Substitutions in a nanobody directed at a rhodanese domain-containing protein

The target is a rhodanese domain-containing protein from Caulobacteraceae.

Target sequence: MFSLFTVNNLTPADVKTGLDEGKIVLVDVREVGEHNAERIKGAVNVPLSKLETAKLPDAEGKTLVMHCQGGVRSAKAVTLCRKRGLIVDHHLAGGIGAWKASGLPTTR

Starting nanobody, numbered sequentially and not by an antibody scheme: QLQLVESGGGLVQAGGSMRLSCAASRNVANDIMGWHRQAPGKQRELVAKILGSQTLYADSVKGRFTISRDNTKNTVYLQMNSLKVEDTAVYYCAAAILETREEYWGQGTQVTVSS

The two are predicted to dock like this:
Amino acid sequence: MFSLFTVNNLTPADVKTGLDEGKIVLVDVREVGEHNAERIKGAVNVPLSKLETAKLPDAEGKTLVMHCQGGVRSAKAVTLCRKRGLIVDHHLAGGIGAWKASGLPTTR
Amino acid sequence: QLQLVESGGGLVQAGGSMRLSCAASRNVANDIMGWHRQAPGKQRELVAKILGSQTLYADSVKGRFTISRDNTKNTVYLQMNSLKVEDTAVYYCAAAILETREEYWGQGTQVTVSS
Repeated sequence: MFSLFTVNNLTPADVKTGLDEGKIVLVDVREVGEHNAERIKGAVNVPLSKLETAKLPDAEGKTLVMHCQGGVRSAKAVTLCRKRGLIVDHHLAGGIGAWKASGLPTTR
Repeated sequence: QLQLVESGGGLVQAGGSMRLSCAASRNVANDIMGWHRQAPGKQRELVAKILGSQTLYADSVKGRFTISRDNTKNTVYLQMNSLKVEDTAVYYCAAAILETREEYWGQGTQVTVSS
């Protein structure tokens, strides 16, 4: 039974596949300094601290996926977006930390 | 508490159209509303959901089904076009209340698509 509240915990492999196939828009909710120091290529930075009012990237036809350092802030970001009336149902479990642990590249 | 009452189900031939309605007993304009369905012997699956002006559809119904709401009537609709036999199921309206995180379900309405 699927809840309307379900949040999908995507693995680094799921996110990599989605990015490679052009099927997701990845949003980094870490602060600007964290993003600028190291990031997943193609991620758009929308800090959690500004998420209540910030314009999210256009994801027409694609799945919007939230990520952060370890997964906690990105899960909170899903809740905040829903309270704004936006359907956001996905985040990268384990954040950029798990991404790197899986051997996937980052940009500095 | 919130009550949800589905209506509009019934028998329809393949290729036909049907509109389901879900009346909520109070205002749900700022909450997630959705339709699920359960075919015989299958698990219940999400069909469509709506939050604010945004909608999301299962791949199997995209382009054929449209979810909408009329907040003045506290009513959510599911317009089903180009119906297929595999759309046969009990359709359930559901509400997820963002403030309390409670979920409510209707009793379901049968949709039967004959070939």

All structures and binding outcomes described here are computational predictions, and none has been measured.

1. The starting nanobody serves as the initial working design, the sequence on which each substitution is made and against which it is judged. I97A shortens a CDR3 isoleucine that only grazes target F5. Predicted affinity is essentially unchanged, and I97 is kept. Alanine makes the same marginal contact, which suggests that the rest of the isoleucine contributes little to the interface.

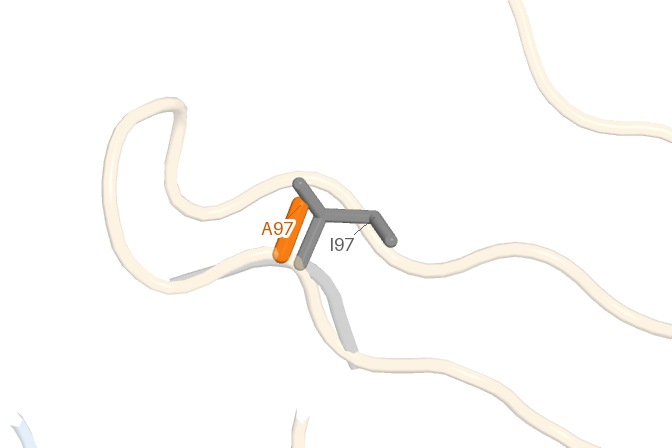
The I97A site, with the old side chain gray and the new one orange; target residues, blue in the close-ups, are too distant to appear here. Dashes in these pictures mark polar contacts in a single prediction; some don't hold up in repeat predictions, and the text doesn't count them.

2. E102F places an aromatic ring at a CDR3 position where glutamate has only a glancing contact with target F5. The calculation strongly disfavors it, and E102 stays. No reliable binding pose is found for the variant, an effect that the glutamate's slight contact does not explain.

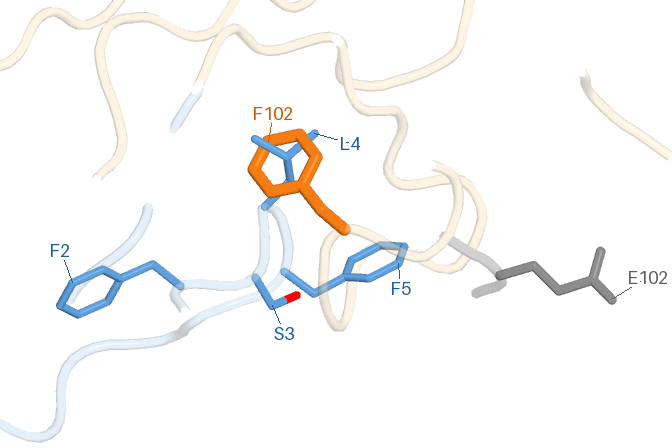
E102F superimposed on the working design's pose, with target F2, S3, L4 and F5.

3. A96V enlarges a CDR3 alanine that rests against target L4 and F5. Predicted affinity falls sharply, so alanine is retained. The variant cannot be placed on the target with confidence, possibly because the two added methyl groups find no room beside these hydrophobic side chains.

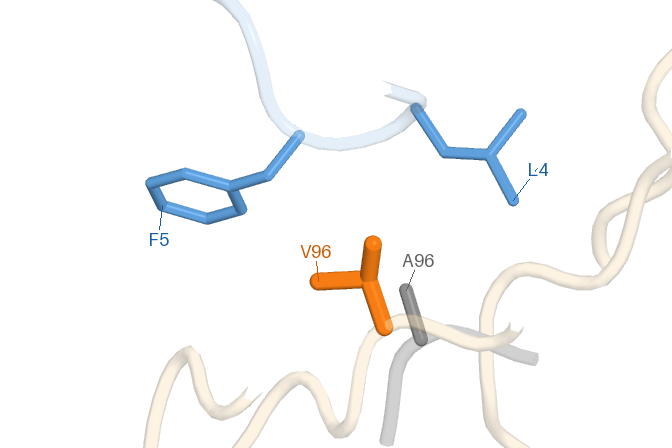
A96V beside target L4 and F5.

4. In CDR2, L51 lies against target R82, G85 and I87, and L51Y exchanges it for tyrosine. The substitution is predicted to destabilize the complex severely and is dropped. No well-defined pose emerges. The long, rigid phenol side chain may fit poorly where the target's helix gives way to a loop.

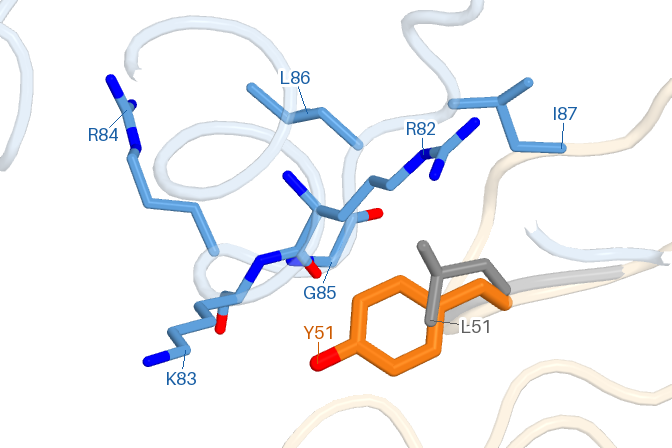
L51Y overlaid on the working design's pose, with target residues R82 through I87.

5. L51E puts a negative charge at the same site, in place of the leucine touching target R82, G85 and I87. It is heavily disfavored by the calculation, and leucine remains. Again the binding pose is uncertain. Although glutamate could in principle pair with target R82, the cost of burying a carboxylate against I87 probably outweighs any such attraction.

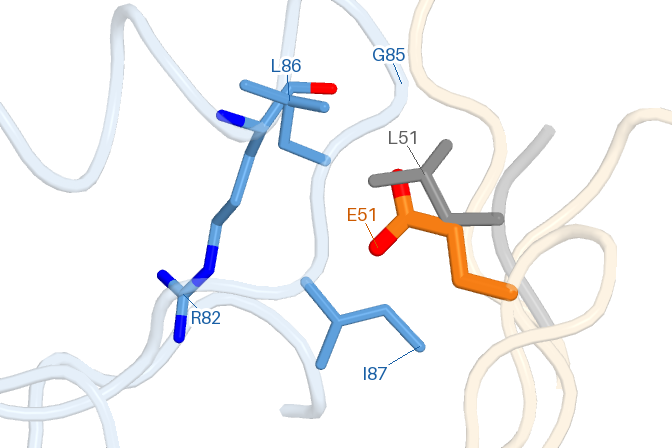
L51E with target R82, G85, L86 and I87.

6. I32F introduces phenylalanine in CDR1, where isoleucine contacts target L4. Predicted affinity rises, and F32 enters the working design. The ring keeps the L4 contact and also reaches target F5 and R82. Elsewhere, binder L98 gains contact with F5, while binder E103 loses its packing against target S3 and its hydrogen bond to the L4 backbone. The ring seems to repay these losses by bridging the target's N-terminal segment and its helix.

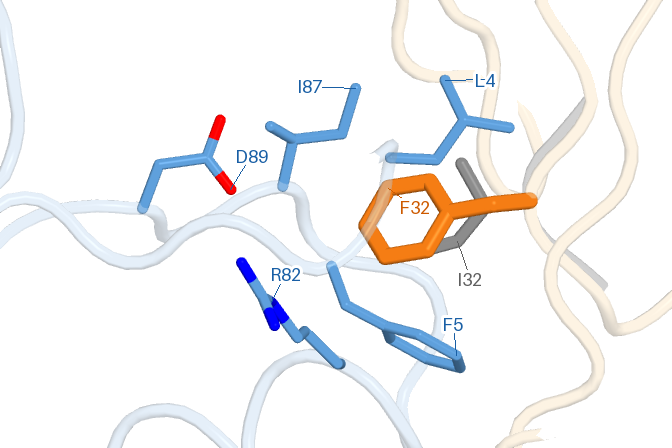
I32F among target L4, F5, R82, I87 and D89.

7. L51I replaces the CDR2 leucine that meets target R82, G85 and I87 with its isomer. The calculation disfavors the change, which is not adopted. Isoleucine still touches G85 and I87 but no longer reaches R82. Together with the tyrosine and glutamate results, this suggests that the site depends on leucine's shape as well as its hydrophobicity.

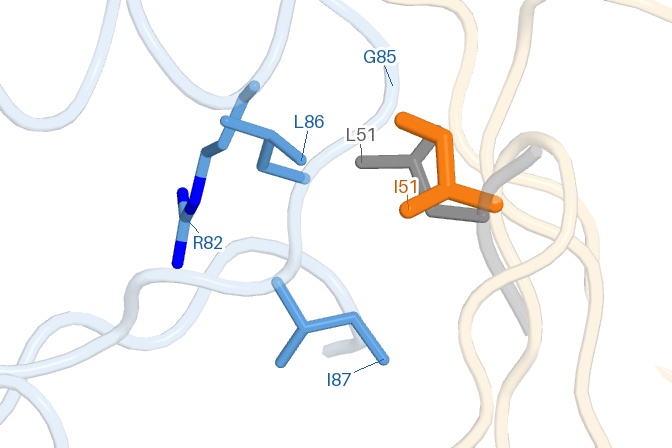
L51I next to target R82, G85, L86 and I87.

8. G34V adds a branched side chain to a CDR1 glycine that scarcely reaches target L4. Predicted affinity falls steeply, and glycine is kept. Valine itself makes little contact with L4, but binder F32 loses target L4 and F5, and framework residue H36 loses its hydrogen bond to the backbone of target F2. Binder E103 gains packing against S3 and L4 and a hydrogen bond to the L4 backbone. The added bulk probably shifts the way the target's N-terminal segment sits on the nanobody.

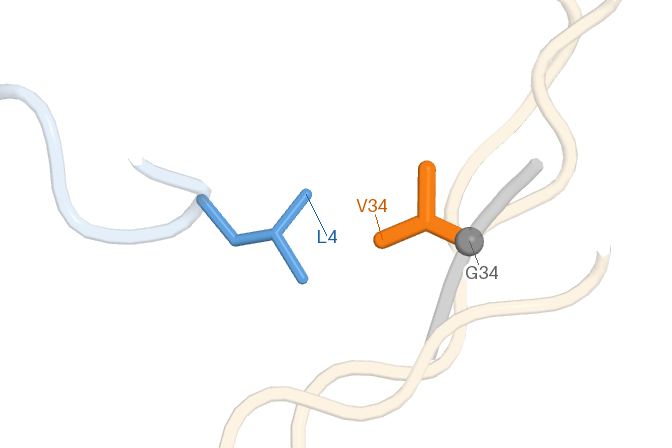
G34V and target L4.

9. A96W puts tryptophan in place of the CDR3 alanine lying against target L4 and F5. The complex is predicted to be greatly destabilized, and A96 stays. As with valine, no dependable pose is obtained, consistent with a tight space that accommodates only a small side chain.

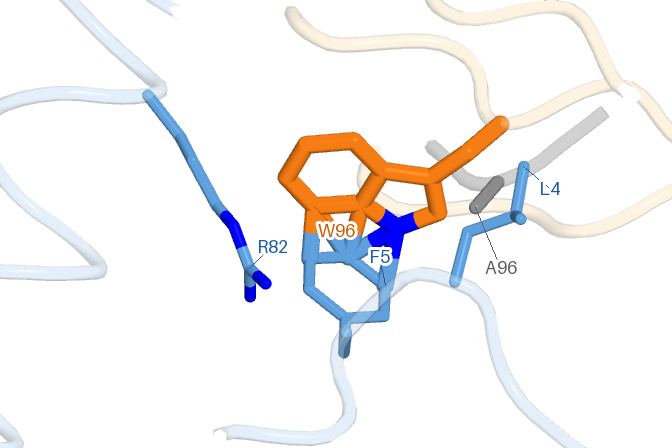
A96W with target L4, F5 and R82.

10. F32G removes the CDR1 side chain that spans target L4, F5 and R82. Predicted affinity falls, so the working design keeps F32. Glycine only brushes L4 and F5. Binder K49 and L51 now touch F5 and binder E103 touches target S3, but binder H36 loses its hydrogen bond to target F2, K49 its packing against L4, and binder L98 its contact with F5. The rearranged neighbors apparently cannot replace the ring's nonpolar surface.

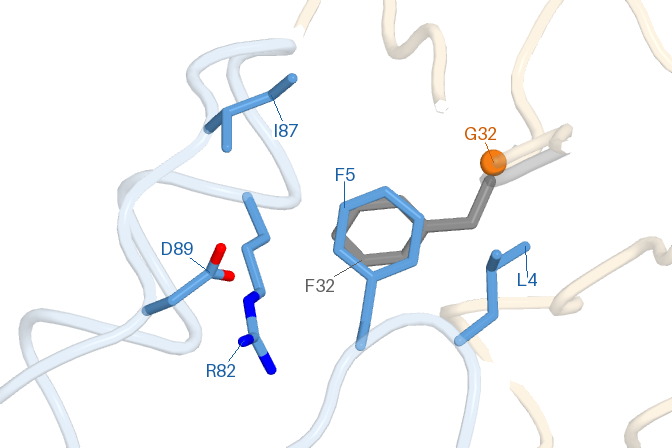
F32G amid target L4, F5, R82, I87 and D89.

11. E102K reverses the charge of the CDR3 glutamate at the fringe of target F5. The calculation shows no clear preference, and the working design is unchanged. Lysine is equally peripheral, while binder E103 regains its contact with target S3 and its hydrogen bond to the L4 backbone. A negative charge thus seems unnecessary here, and the phenylalanine result may instead reflect an effect of the ring on the CDR3 loop.

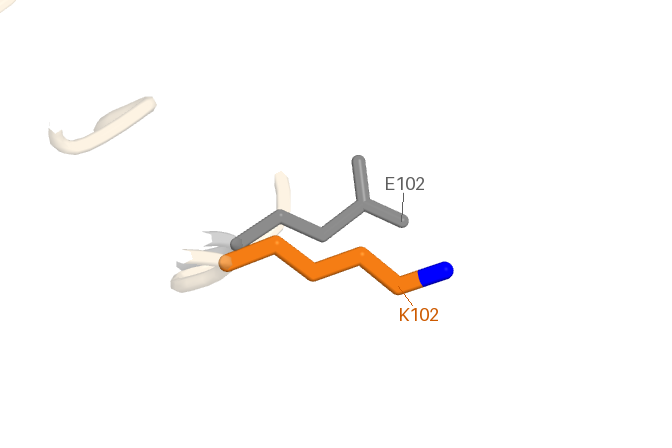
The E102K site, with no target residue near enough to be drawn.

12. K49R alters a CDR2 lysine that hydrogen-bonds to the backbone of target L4, lies against L4 and I87, and forms a salt bridge with D89, close to the like charge of R82. Predicted affinity drops markedly, and lysine is retained. The variant has no convincing pose. Since the charge is conserved, the likely difficulty is geometric: the broad guanidinium group may not fit where lysine's compact amino group serves two partners.

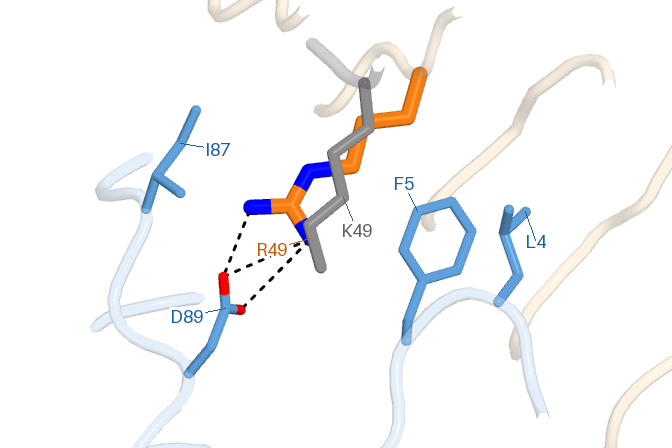
K49R surrounded by target L4, F5, I87 and D89.

13. L56R substitutes arginine for a CDR2 leucine that touches target I87. The change is predicted to stabilize the complex, and R56 joins F32 in the working design. Arginine preserves the packing and adds a hydrogen bond to the I87 backbone. Its aliphatic stem plausibly stands in for leucine, while its polar tip supplies an interaction that a hydrocarbon side chain cannot make.

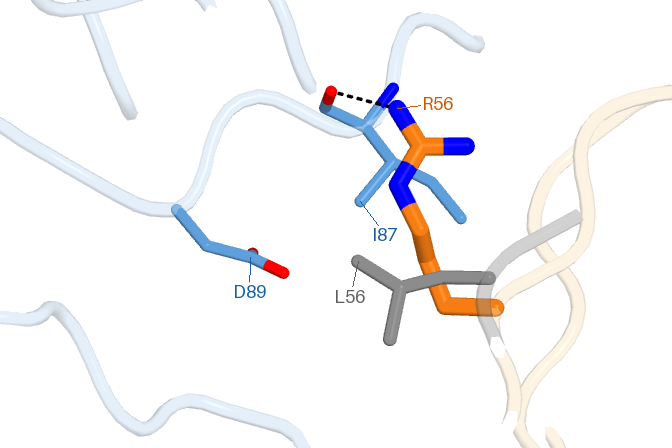
L56R beside target I87 and D89.

14. Q54R brings arginine to a nearby CDR2 position, where glutamine contacts target L86 and I87 and hydrogen-bonds to the I87 backbone. It is strongly disfavored by the calculation and is set aside. Arginine retains only the packing against I87. The loss of both the hydrogen bond and the L86 contact suggests that glutamine's length and amide group are matched to this loop.

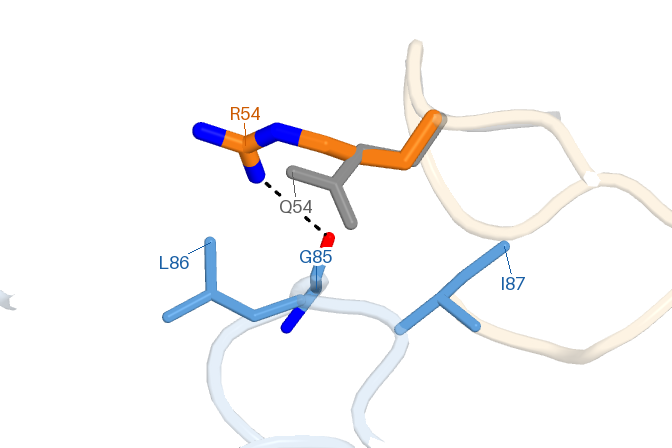
Q54R along target G85, L86 and I87.

15. F32L gives CDR1 a leucine in place of the ring, which in the current working design touches target L4, F5, R82 and I87. A large fall in predicted affinity follows, and F32 stays. Leucine reaches only L4, as the original isoleucine does, and binder L98 loses F5. Binder E103 recovers its contact with target S3 and its bond to the L4 backbone, and binder R101 is no longer near the like charge of R82, but these changes do not compensate. Aliphatic side chains of this size appear too small to bridge the site.

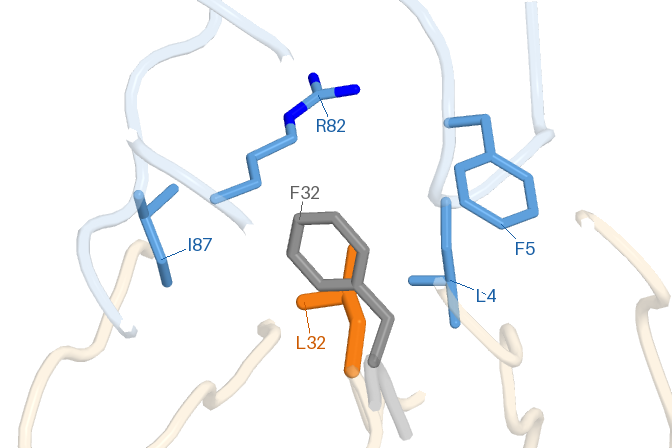
F32L with target L4, F5, R82 and I87.

16. Q54N removes one methylene from the CDR2 glutamine that rests on target L86 and I87 and bonds to the I87 backbone. It is predicted to destabilize the complex and is not carried forward. Asparagine still touches I87, but loses L86 and bonds to the backbone of target G85 instead. Keeping a backbone hydrogen bond may explain why the shorter amide costs less than arginine.

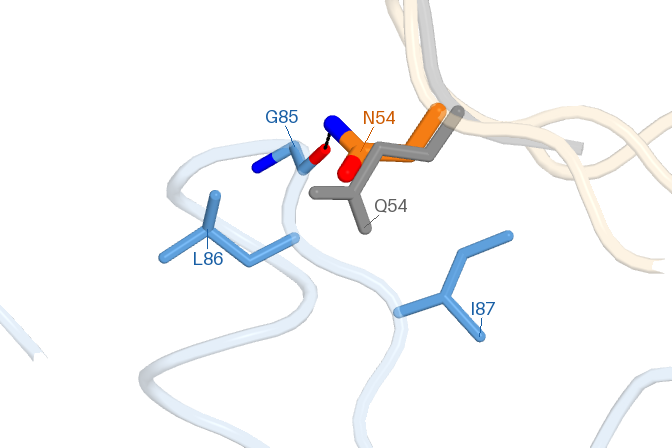
Q54N next to target G85, L86 and I87.

17. R56A truncates the CDR2 arginine that lies against target I87 and hydrogen-bonds to its backbone. Predicted affinity declines, and R56 is kept. Alanine, like the original leucine, touches I87 without bonding to it, which supports the inference that arginine's advantage comes from the hydrogen bond.

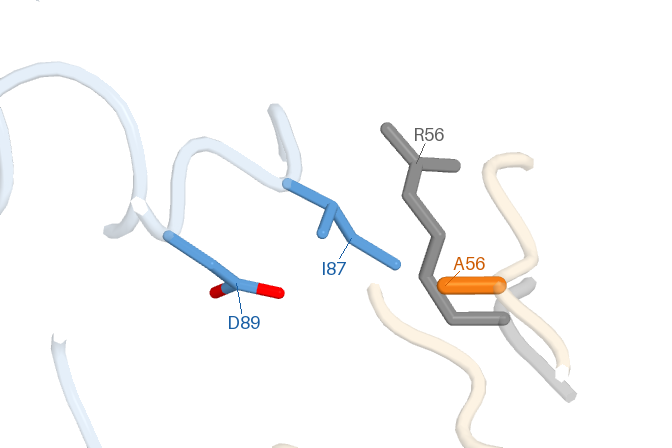
R56A with target I87 and D89.

18. L98E introduces a carboxylate in CDR3, where leucine contacts target F5 and R82. The calculation disfavors it by a wide margin, so L98 remains. Glutamate keeps F5 but exchanges R82 for target T79 and K83. Meanwhile binder F32 loses F5, and binder K49 loses its hydrogen bond to the backbone of target L4. The charged group probably moves toward more polar surroundings and loosens the hydrophobic cluster around F5.

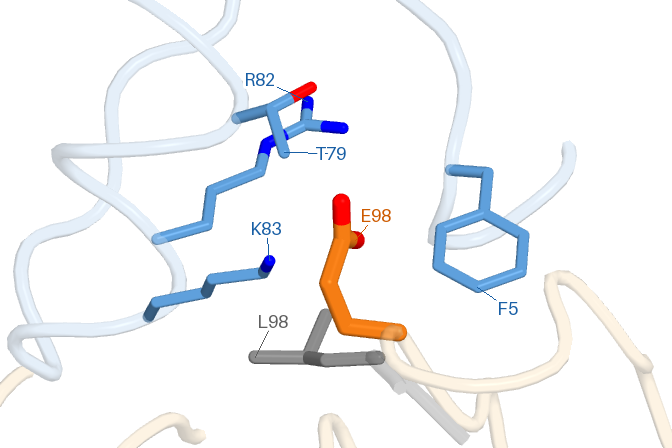
L98E among target F5, T79, R82 and K83.

19. I97M places a flexible methionine at the CDR3 position where isoleucine skims target F5. Predicted affinity holds roughly steady, and the substitution is not adopted. Methionine also has little contact with F5, and a new contact between framework Q43 and target F2 brings no evident benefit. As with alanine, the side chain here seems too peripheral to matter much.

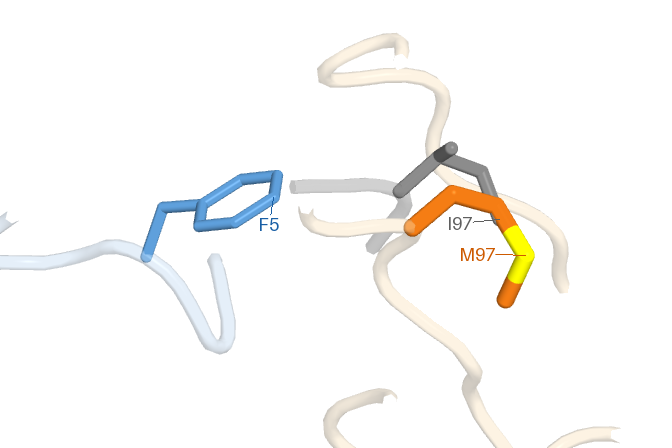
I97M and target F5.

The best design of the series carries I32F and L56R. The calculation favors it strongly over the starting nanobody, although confidence in its predicted interface is only moderate.

Final sequence: QLQLVESGGGLVQAGGSMRLSCAASRNVANDFMGWHRQAPGKQRELVAKILGSQTRYADSVKGRFTISRDNTKNTVYLQMNSLKVEDTAVYYCAAAILETREEYWGQGTQVTVSS

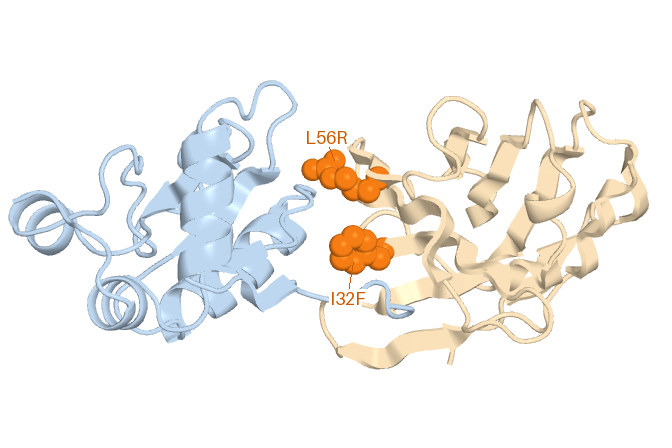
The final complex, with the target pale blue, the nanobody pale orange, and the side chains introduced by I32F and L56R as orange spheres.

The predictions favor a binder that holds two parts of the target at once: the N-terminal segment around L4 and F5, and the stretch from R82 to D89. On the nanobody, phenylalanine at position 32 spans both and is preferred to isoleucine, leucine or glycine. Leucines at 51 and 98 extend the nonpolar surface. Lysine at 49 links the backbone of target L4 to D89, while glutamine at 54 and arginine at 56 each combine packing with a hydrogen bond to the backbone of target I87. Binder H36, A94, R101 and E103 also contact the N-terminal segment, but their preferences are untested.

The calculation disfavors added bulk at binder G34 and A96, and glutamate in place of L51 or L98, despite the nearby positive charge of target R82. Even the conservative substitutions K49R, L51I and Q54N lower predicted affinity, so shape and reach appear to matter as much as chemical class. Arginine is favored at 56 but best avoided at 49 and 54. The only predicted tolerance lies at the edge of the interface, where position 97 accepts alanine or methionine and position 102 accepts lysine, though not phenylalanine.